The target was a DUF1707 domain-containing protein from Actinocatenispora.

Target sequence (residues unprefixed): MHETGSLVPSDDDAAMVQQRASDTDRSQFAEVVQAAVGDGRLDLAEADDRLARVYAARTIAELTRIVADLGVTPGPTASGRSVLELRTRSARVRQEGAWEVPPHVVAEASSGQVRLDFTDAVCPHREVRVDATCRSGSILVIVPRGWAVRVEQQETRSGRVRNKVTEPARPGTPLILLYASTTSGRVVARYPYGRKGRVAR

Starting antibody Fv (heavy chain H:, light chain L:, each numbered sequentially): VH: EVQLVESGGGLIQPGGSLRLSCAASGLTISRNDMSWVRQAPGKGLEWVSVLITIGITYYAGSVKGRFTISRDNSKNTLYLQMNSLRAEDTAVYYCARGPFSRGMNVWGQGTTVTVSS VL: DIQMTQSPSSLSASVGDRVTITCRASQSISFQLNWYQQKPGKAPKLLIYAADSLRSGVPSRFSGSGSGTDFTLTISSLQPEDFATYYCQQDYFYSSITFGPGTKVDIK

Here is the predicted structure of the unmutated complex.
């Protein structure tokens, strides 16, 4: 596998048409297709076809053509990247709803809060790494019943890391690998509360 | 006792390739974030790459596309495959555990790579 | 990419002096800054992580402070074994982990 960039790049028009796609390029264009499913521009059957074409593409021109009608040229986005970063100093920041989970999520708060809510998330990964770091603030990780959370690393002074996700995992569901660090704040993993009824009792 | 031992350095011409190894004892490569850091003669430290526990890799812009970090868990060994080497890649290369949340808290002794025309 | 600078680039000091080294990031890195000591011919050693957390086994004369863009390493009373080069390093941006250029501390 080669990283981005050819060893002998070309600057002319033919080179632009023939520019070879890297695995990173294919992943970025796949993110565009997946986002279009999430916001309803594509149905699942269309998305499957386009994803197959994206992973088979050899050139940037081919990739661009596949997503041309979606109105977005691939670039850095939170959705579909290999890492999602949510960071705050003193505000509350949250990721929730029907989002696509990347394999790596970074949550950082100084005195504020980051809330990661996986309840309605689409997670194509068997393992997801979550780095949760705070000082006096908090990080909240909410997962659906049937998922698992395992604390792989924790560091605290006077603060606390609590994993309340203790029920047996269902086979084939994602595992959250939690890397937690706090000074005086809190990092908590738990199930959802409320109208789902299973936790509110 | 935790120990990291780099090997595979040497003299190579520009455009050549070289693979560095970092053998670990007292820690499990697959359960730790692992980095390569280099230091050109008389210069400061420069981060090169990190492989995090779930297999995702990140690279410094100066080496992206030319270097590949990988591991062999059965040998408890980290690798750096260096292709299309340039004179500015001349450095001592260190492997280290980290850096996230607790810094780079274990270092090897380094292996020297010299790229000269 | 993020730029990291250190000041001063070098300094001379006597045993017993208070030494202050600053590190500046080109954009906020919150508190995700580490400090390392390196002696000639040796690998770096971690002193401080997360801006102000002292690594186990590091003497209490070392301290760190700061957040955002400006950080300080202080040696309250310089000892003979402290003559070395000191590097700051940010781990806030996963794709551009960056060291500062170093501060050399020499004996006066």

All structures and all effects of sequence changes were inferred from computational predictions, not measured.

## Mutant 1: H:I52G and H:R102E

H:I52G with H:R102E gave a far worse predicted binder. H:I52, in CDR-H2, had rested against H104 and R129, while H:R102, in CDR-H3, had contacted Q153 and formed a salt bridge with E155. The mutant could not be placed reliably. Glycine removes a packing side chain and glutamate could repel E155, but the two effects were not separated.

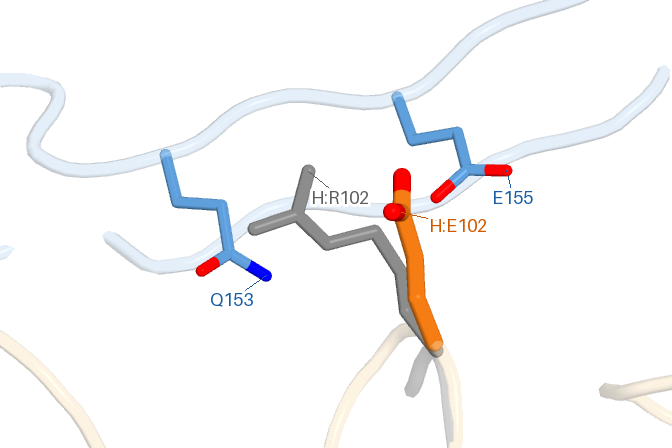
H:R102E overlaid on the earlier pose near Q153 and E155, with the old side chain gray, the new one orange and target residues blue. In every panel, a dashed line is a polar contact in that particular model; the description keeps to bonds found in a majority of the models.

## Mutant 2: L:S30D

The L:S30D mutant was predicted to bind far less avidly than the working design, still the starting sequence. The CDR-L1 serine had hydrogen-bonded to E108 and S110, and its replacement left no dependable model of the complex. Aspartate probably suited the site poorly because it exchanged a hydrogen-bond donor for a negative charge beside E108.

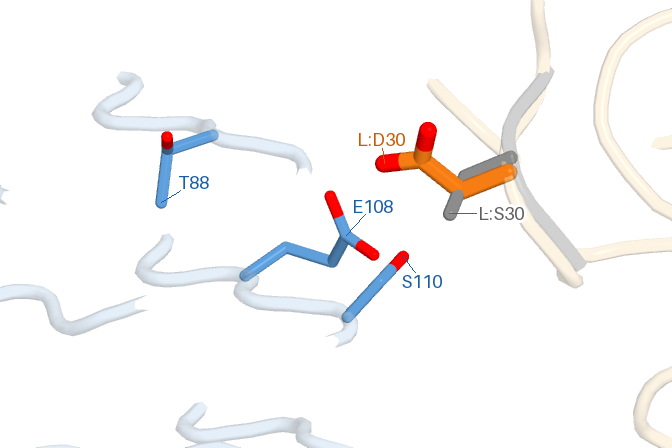
L:S30D overlaid on the earlier pose near T88, E108 and S110.

## Mutant 3: H:P99M

Relative to the working design, H:P99M made the predicted interaction stronger, and it was kept. The CDR-H3 proline had no consistent target contact, and methionine only grazed Q153. However, the pose shifted: neighboring H:F100 settled against D131 and Y179 and gained a backbone hydrogen bond to Q153, while L:Y94 lost contact with V106. The benefit may have come largely from better positioning of H:F100.

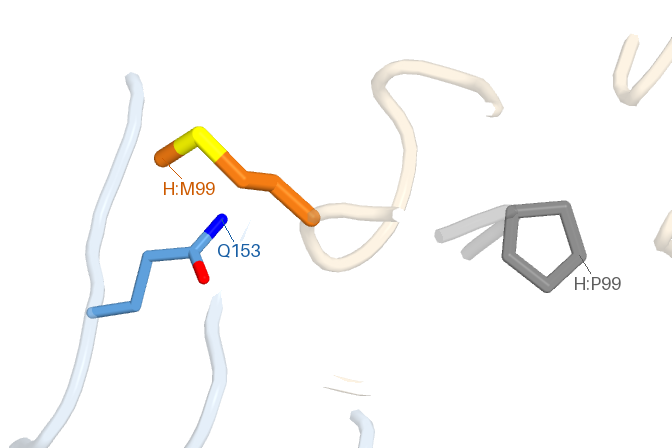
H:P99M near Q153, with the old binder overlaid on the new pose.

## Mutant 4: L:Q32W

Judged against the working design, the L:Q32W mutant's modelled hold on the target was far looser. The CDR-L1 glutamine had only brushed R87 and T133, yet with tryptophan the binding position became uncertain. The large, rigid indole may not have fitted a space that accommodated a flexible polar side chain.

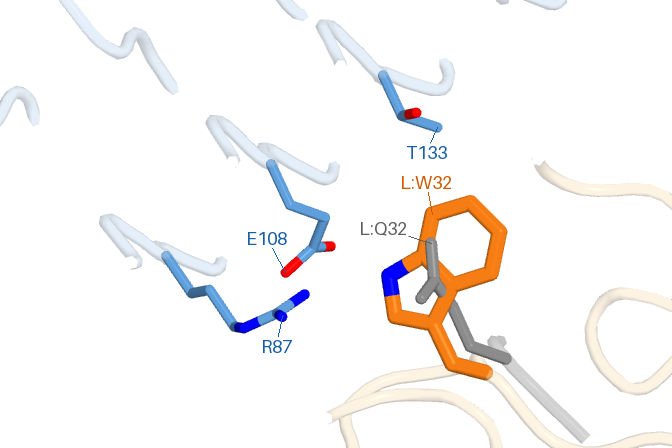
L:Q32W with R87, E108 and T133.

## Mutant 5: H:I54Y

H:I54Y yielded a much worse predicted binder. The CDR-H2 isoleucine had lain against P103 and R129. In a shifted pose, tyrosine instead hydrogen-bonded to R150 and E152 and contacted E152, L177 and Y179. H:I56 gained contact with H104, but L:Y94 lost a hydrogen bond to R129. The new contacts apparently did not compensate for leaving the original site.

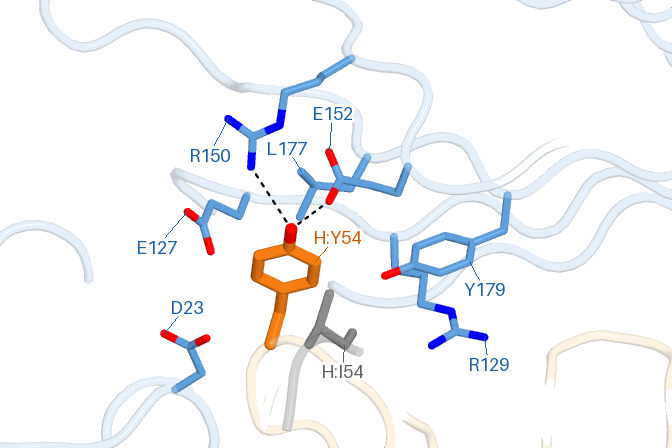
H:I54Y with surrounding target residues, including R129, R150, E152, L177 and Y179.

## Mutant 6: H:I56V and L:F93S

The H:I56V, L:F93S mutant was expected to bind more avidly than the working design, and both edits were carried forward. Valine preserved the CDR-H2 contact with P103, and serine in CDR-L3 touched E85 and R87 as lightly as phenylalanine had. As the pose moved, H:I54 gained packing with H104 and H:F100 with Q153, while L:A50 lost a backbone hydrogen bond to R135. Smaller side chains may have eased the fit, but neither edit could be credited alone.

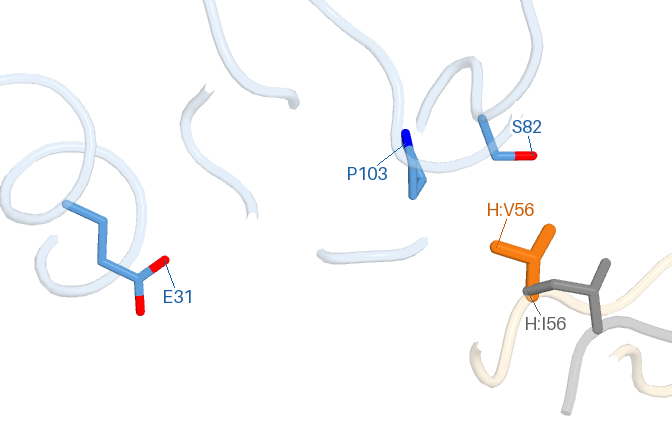
H:I56V with E31, S82 and P103.

## Mutant 7: H:V56I and L:S53L

Compared with the working design, H:V56I with L:S53L weakened the predicted interaction. The restored isoleucine still met P103, and leucine in CDR-L2, like serine, only skimmed R157. A pose change brought H:T53 against Y179 and L:F31 against E108 and S110, but H:F100 lost its packing and backbone hydrogen bond with Q153. That loss may have outweighed the gains, and either edit could have caused it.

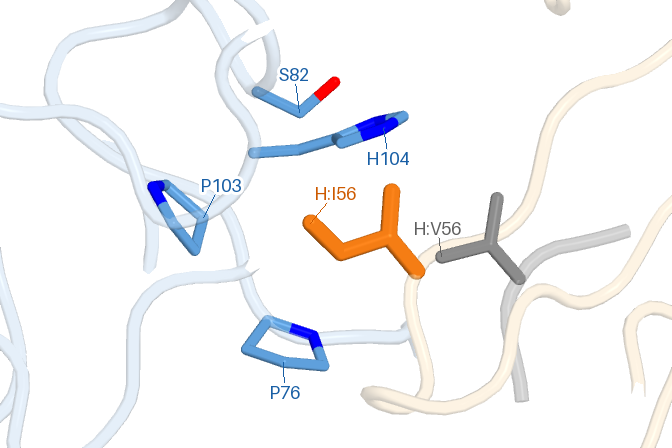
H:V56I with P76, S82, P103 and H104.

## Mutant 8: L:D52V

The L:D52V mutant's computed hold was looser than that of the working design. This CDR-L2 aspartate made only slight contact with R135 in the working design, although it had formed salt bridges with R135 and R157 at the start. Valine made no lasting contact, and the pose shifted. A negative charge near these loop arginines probably helped even without close pairing.

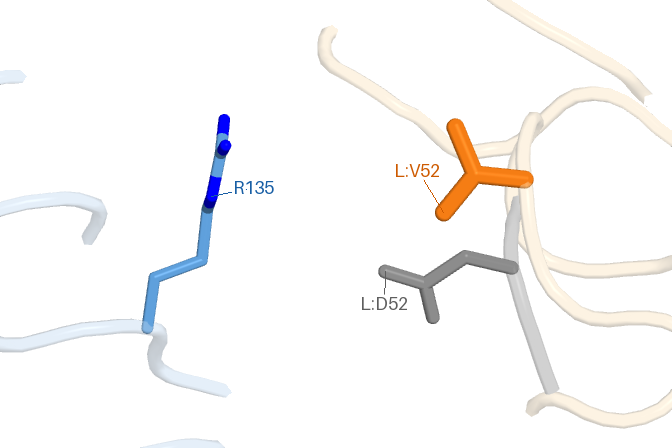
L:D52V with R135.

## Mutant 9: H:M99A and L:Y92F

H:M99A with L:Y92F produced a worse predicted binder. Alanine gave up the contact that methionine now made with Q153, whereas phenylalanine in CDR-L3 retained the tyrosine's packing and backbone hydrogen bond with R87. The pose changed, breaking the hydrogen bonds from the H:F100 backbone to Q153 and from L:Y94 to R129. The contacts pointed toward H:M99A, but a cost from removing the tyrosine hydroxyl could not be excluded.

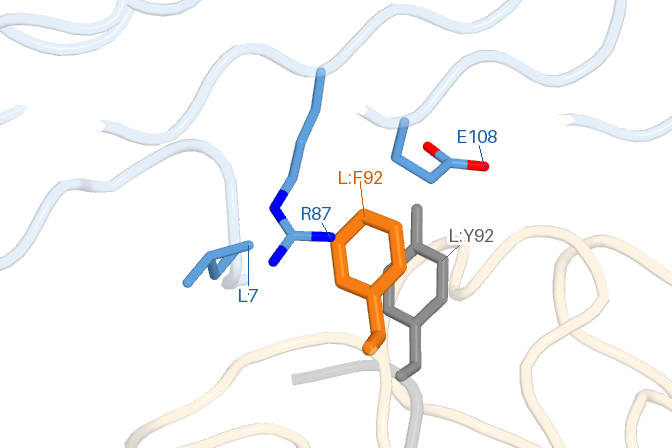
L:Y92F with target residues L7, R87 and E108.

## Mutant 10: H:Y58N and L:Y94F

The H:Y58N, L:Y94F mutant was predicted to bind much less avidly than the working design. H:Y58, in CDR-H2, had contacted V83 and H104 and hydrogen-bonded to H104, whereas asparagine made no persistent contact. In CDR-L3, L:F94 kept contact with H104 and reached V83 but lacked the hydroxyl to bond with R129. L:A50 regained its backbone bond to R135 in the altered pose. Either tyrosine, or both, may have been important.

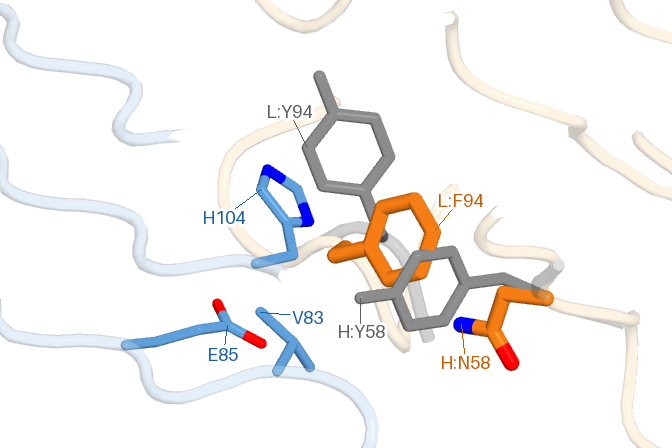
L:Y94F and H:Y58N near V83, E85 and H104, with the old binder overlaid on the new pose.

## Mutant 11: H:I54L and L:S93F

Relative to the working design, H:I54L with L:S93F made the modelled interaction far weaker. Isoleucine had contacted P103, H104 and R129. In a shifted pose, leucine kept R129 but traded the others for E127, V128 and L177. The restored L:F93 remained marginal to E85 and R87, and L:Y92 gained a hydrogen bond to E108. The departure from P103 recalled H:I54Y and suggested that shape mattered at H:54, although the light-chain reversion may also have contributed.

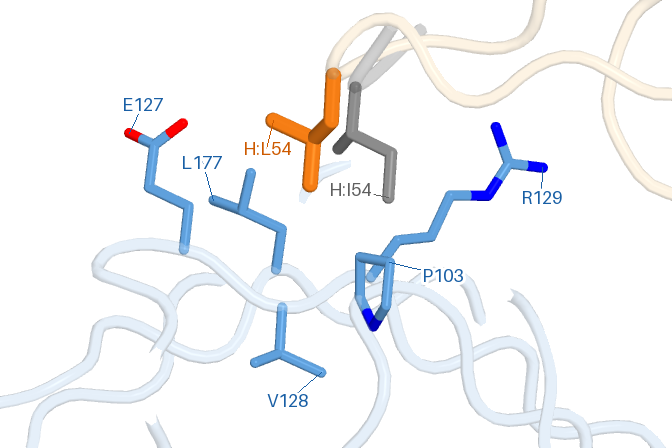
H:I54L near P103, E127, V128, R129 and L177, with the old binder overlaid on the new pose.

## Mutant 12: H:S101V

Judged against the working design, the H:S101V mutant's predicted hold was firmer, and the edit was retained. The CDR-H3 serine had been at the fringe of E155 and S181. Valine sat against S181, and with the accompanying pose shift L:Y92 gained a hydrogen bond to E108. The branched nonpolar side chain probably filled the space over this strand more fully.

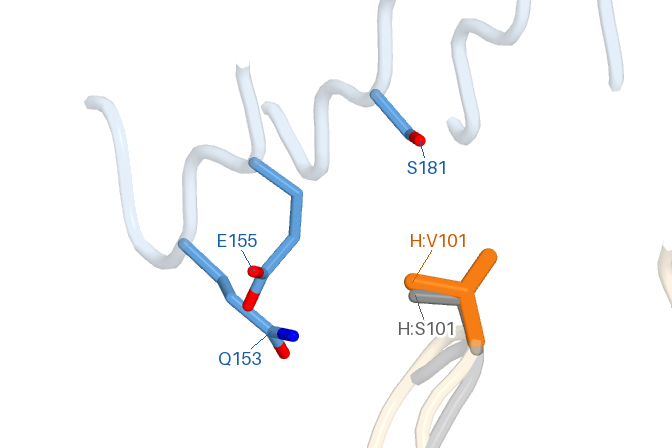
H:S101V near Q153, E155 and S181, with the old binder overlaid on the new pose.

## Mutant 13: H:M99L

H:M99L gave a worse predicted binder. Methionine had lightly touched Q153, while leucine had no stable target contact. In the new pose H:R102 gained contact with Q153, but H:F100 lost its packing with Q153, A180 and S181. Unbranched methionine may have supported the placement of H:F100 better than either leucine or the original proline.

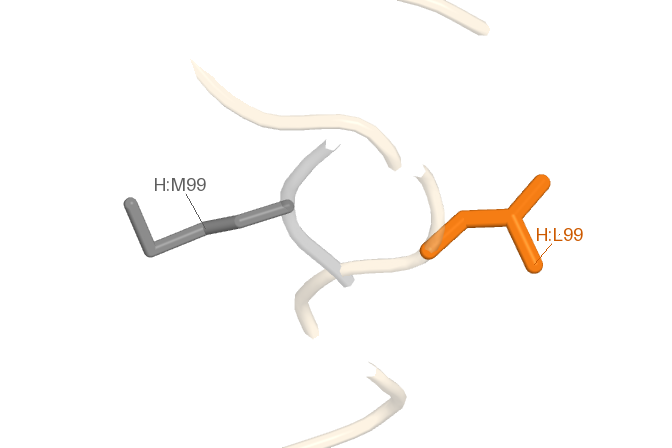
H:M99L, with the old binder overlaid on the new pose.

## Mutant 14: H:V101I

The H:V101I mutant was expected to bind about as well as the working design, so valine stayed. Isoleucine lay against S181 just as valine had. The site appeared to accept either beta-branched residue, with no evident benefit from the extra carbon.

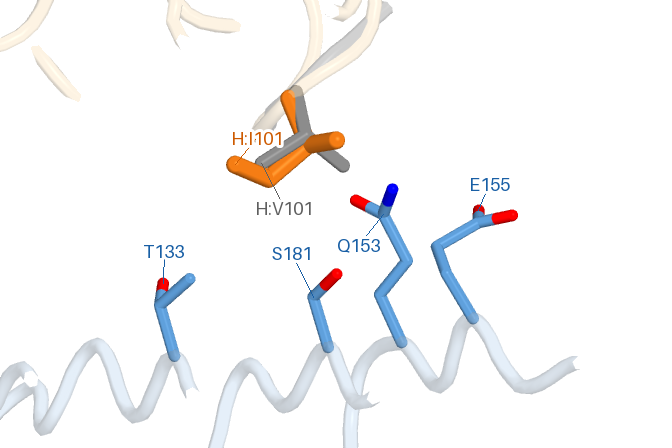
H:V101I with T133, Q153, E155 and S181.

## Mutant 15: H:I52P

Compared with the working design, H:I52P made the predicted interaction far weaker. Isoleucine had fitted against H104 and R129, but proline only grazed R129. The binder moved: H:I54 left P103, H:V56 and H:T57 met A78 and G75, and H:R19 approached the like-charged R41. Proline probably removed useful packing and may have distorted CDR-H2. The earlier mutant containing H:I52G was consistent with a need for side-chain bulk here.

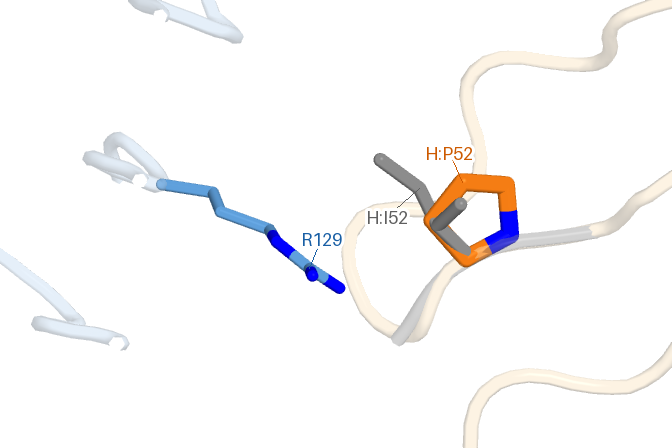
H:I52P near R129, with the old binder overlaid on the new pose.

## Final design

The best design was mutant 12, carrying H:I56V, H:P99M, H:S101V and L:F93S. It was predicted to bind far better than the starting antibody, and its interface was modelled with confidence.

Final sequence: VH: EVQLVESGGGLIQPGGSLRLSCAASGLTISRNDMSWVRQAPGKGLEWVSVLITIGVTYYAGSVKGRFTISRDNSKNTLYLQMNSLRAEDTAVYYCARGMFVRGMNVWGQGTTVTVSS VL: DIQMTQSPSSLSASVGDRVTITCRASQSISFQLNWYQQKPGKAPKLLIYAADSLRSGVPSRFSGSGSGTDFTLTISSLQPEDFATYYCQQDYSYSSITFGPGTKVDIK

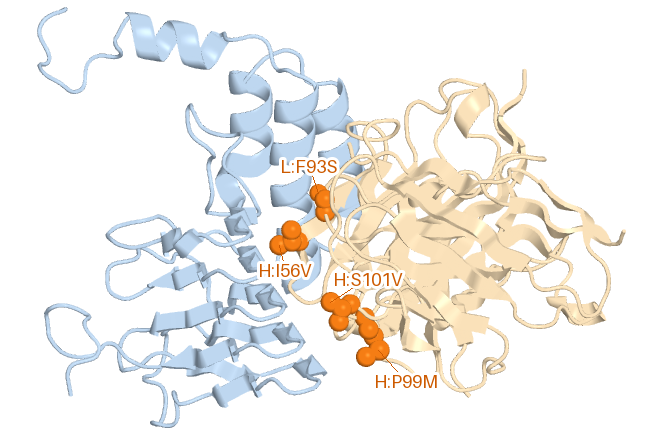
The final complex, with the target pale blue, the binder pale orange and side chains that differ from the start as orange spheres.

## What the predictions favored

The predictions favored a binder that covered the target's strands with closely fitting aliphatic and aromatic side chains, supported by complementary charges. Around P103, H104 and R129, they favored isoleucine at H:52 and H:54 and hydrogen-bonding tyrosines at H:58 and L:94, though the tyrosines were only changed together. H:D33 paired with R129 and H:T53 hydrogen-bonded to R129 and Y179, but neither was varied.

Around Q153, Y179 and S181, the preferred arrangement was methionine at H:99 and valine or isoleucine at H:101, flanking an aromatic H:F100 whose backbone bonded to Q153. Positive H:R102 matched E155, negative L:D52 matched R157, and L:Y92 engaged R87 and E108. The smaller H:V56 and L:S93 were favored as a pair.

The predictions argued against a negative charge at L:30 near E108, tryptophan at L:32, proline at H:52, tyrosine at H:54 and replacing the acid at L:52 with valine. New contacts elsewhere generally did not compensate when H:54 left P103 or H:F100 loosened from Q153.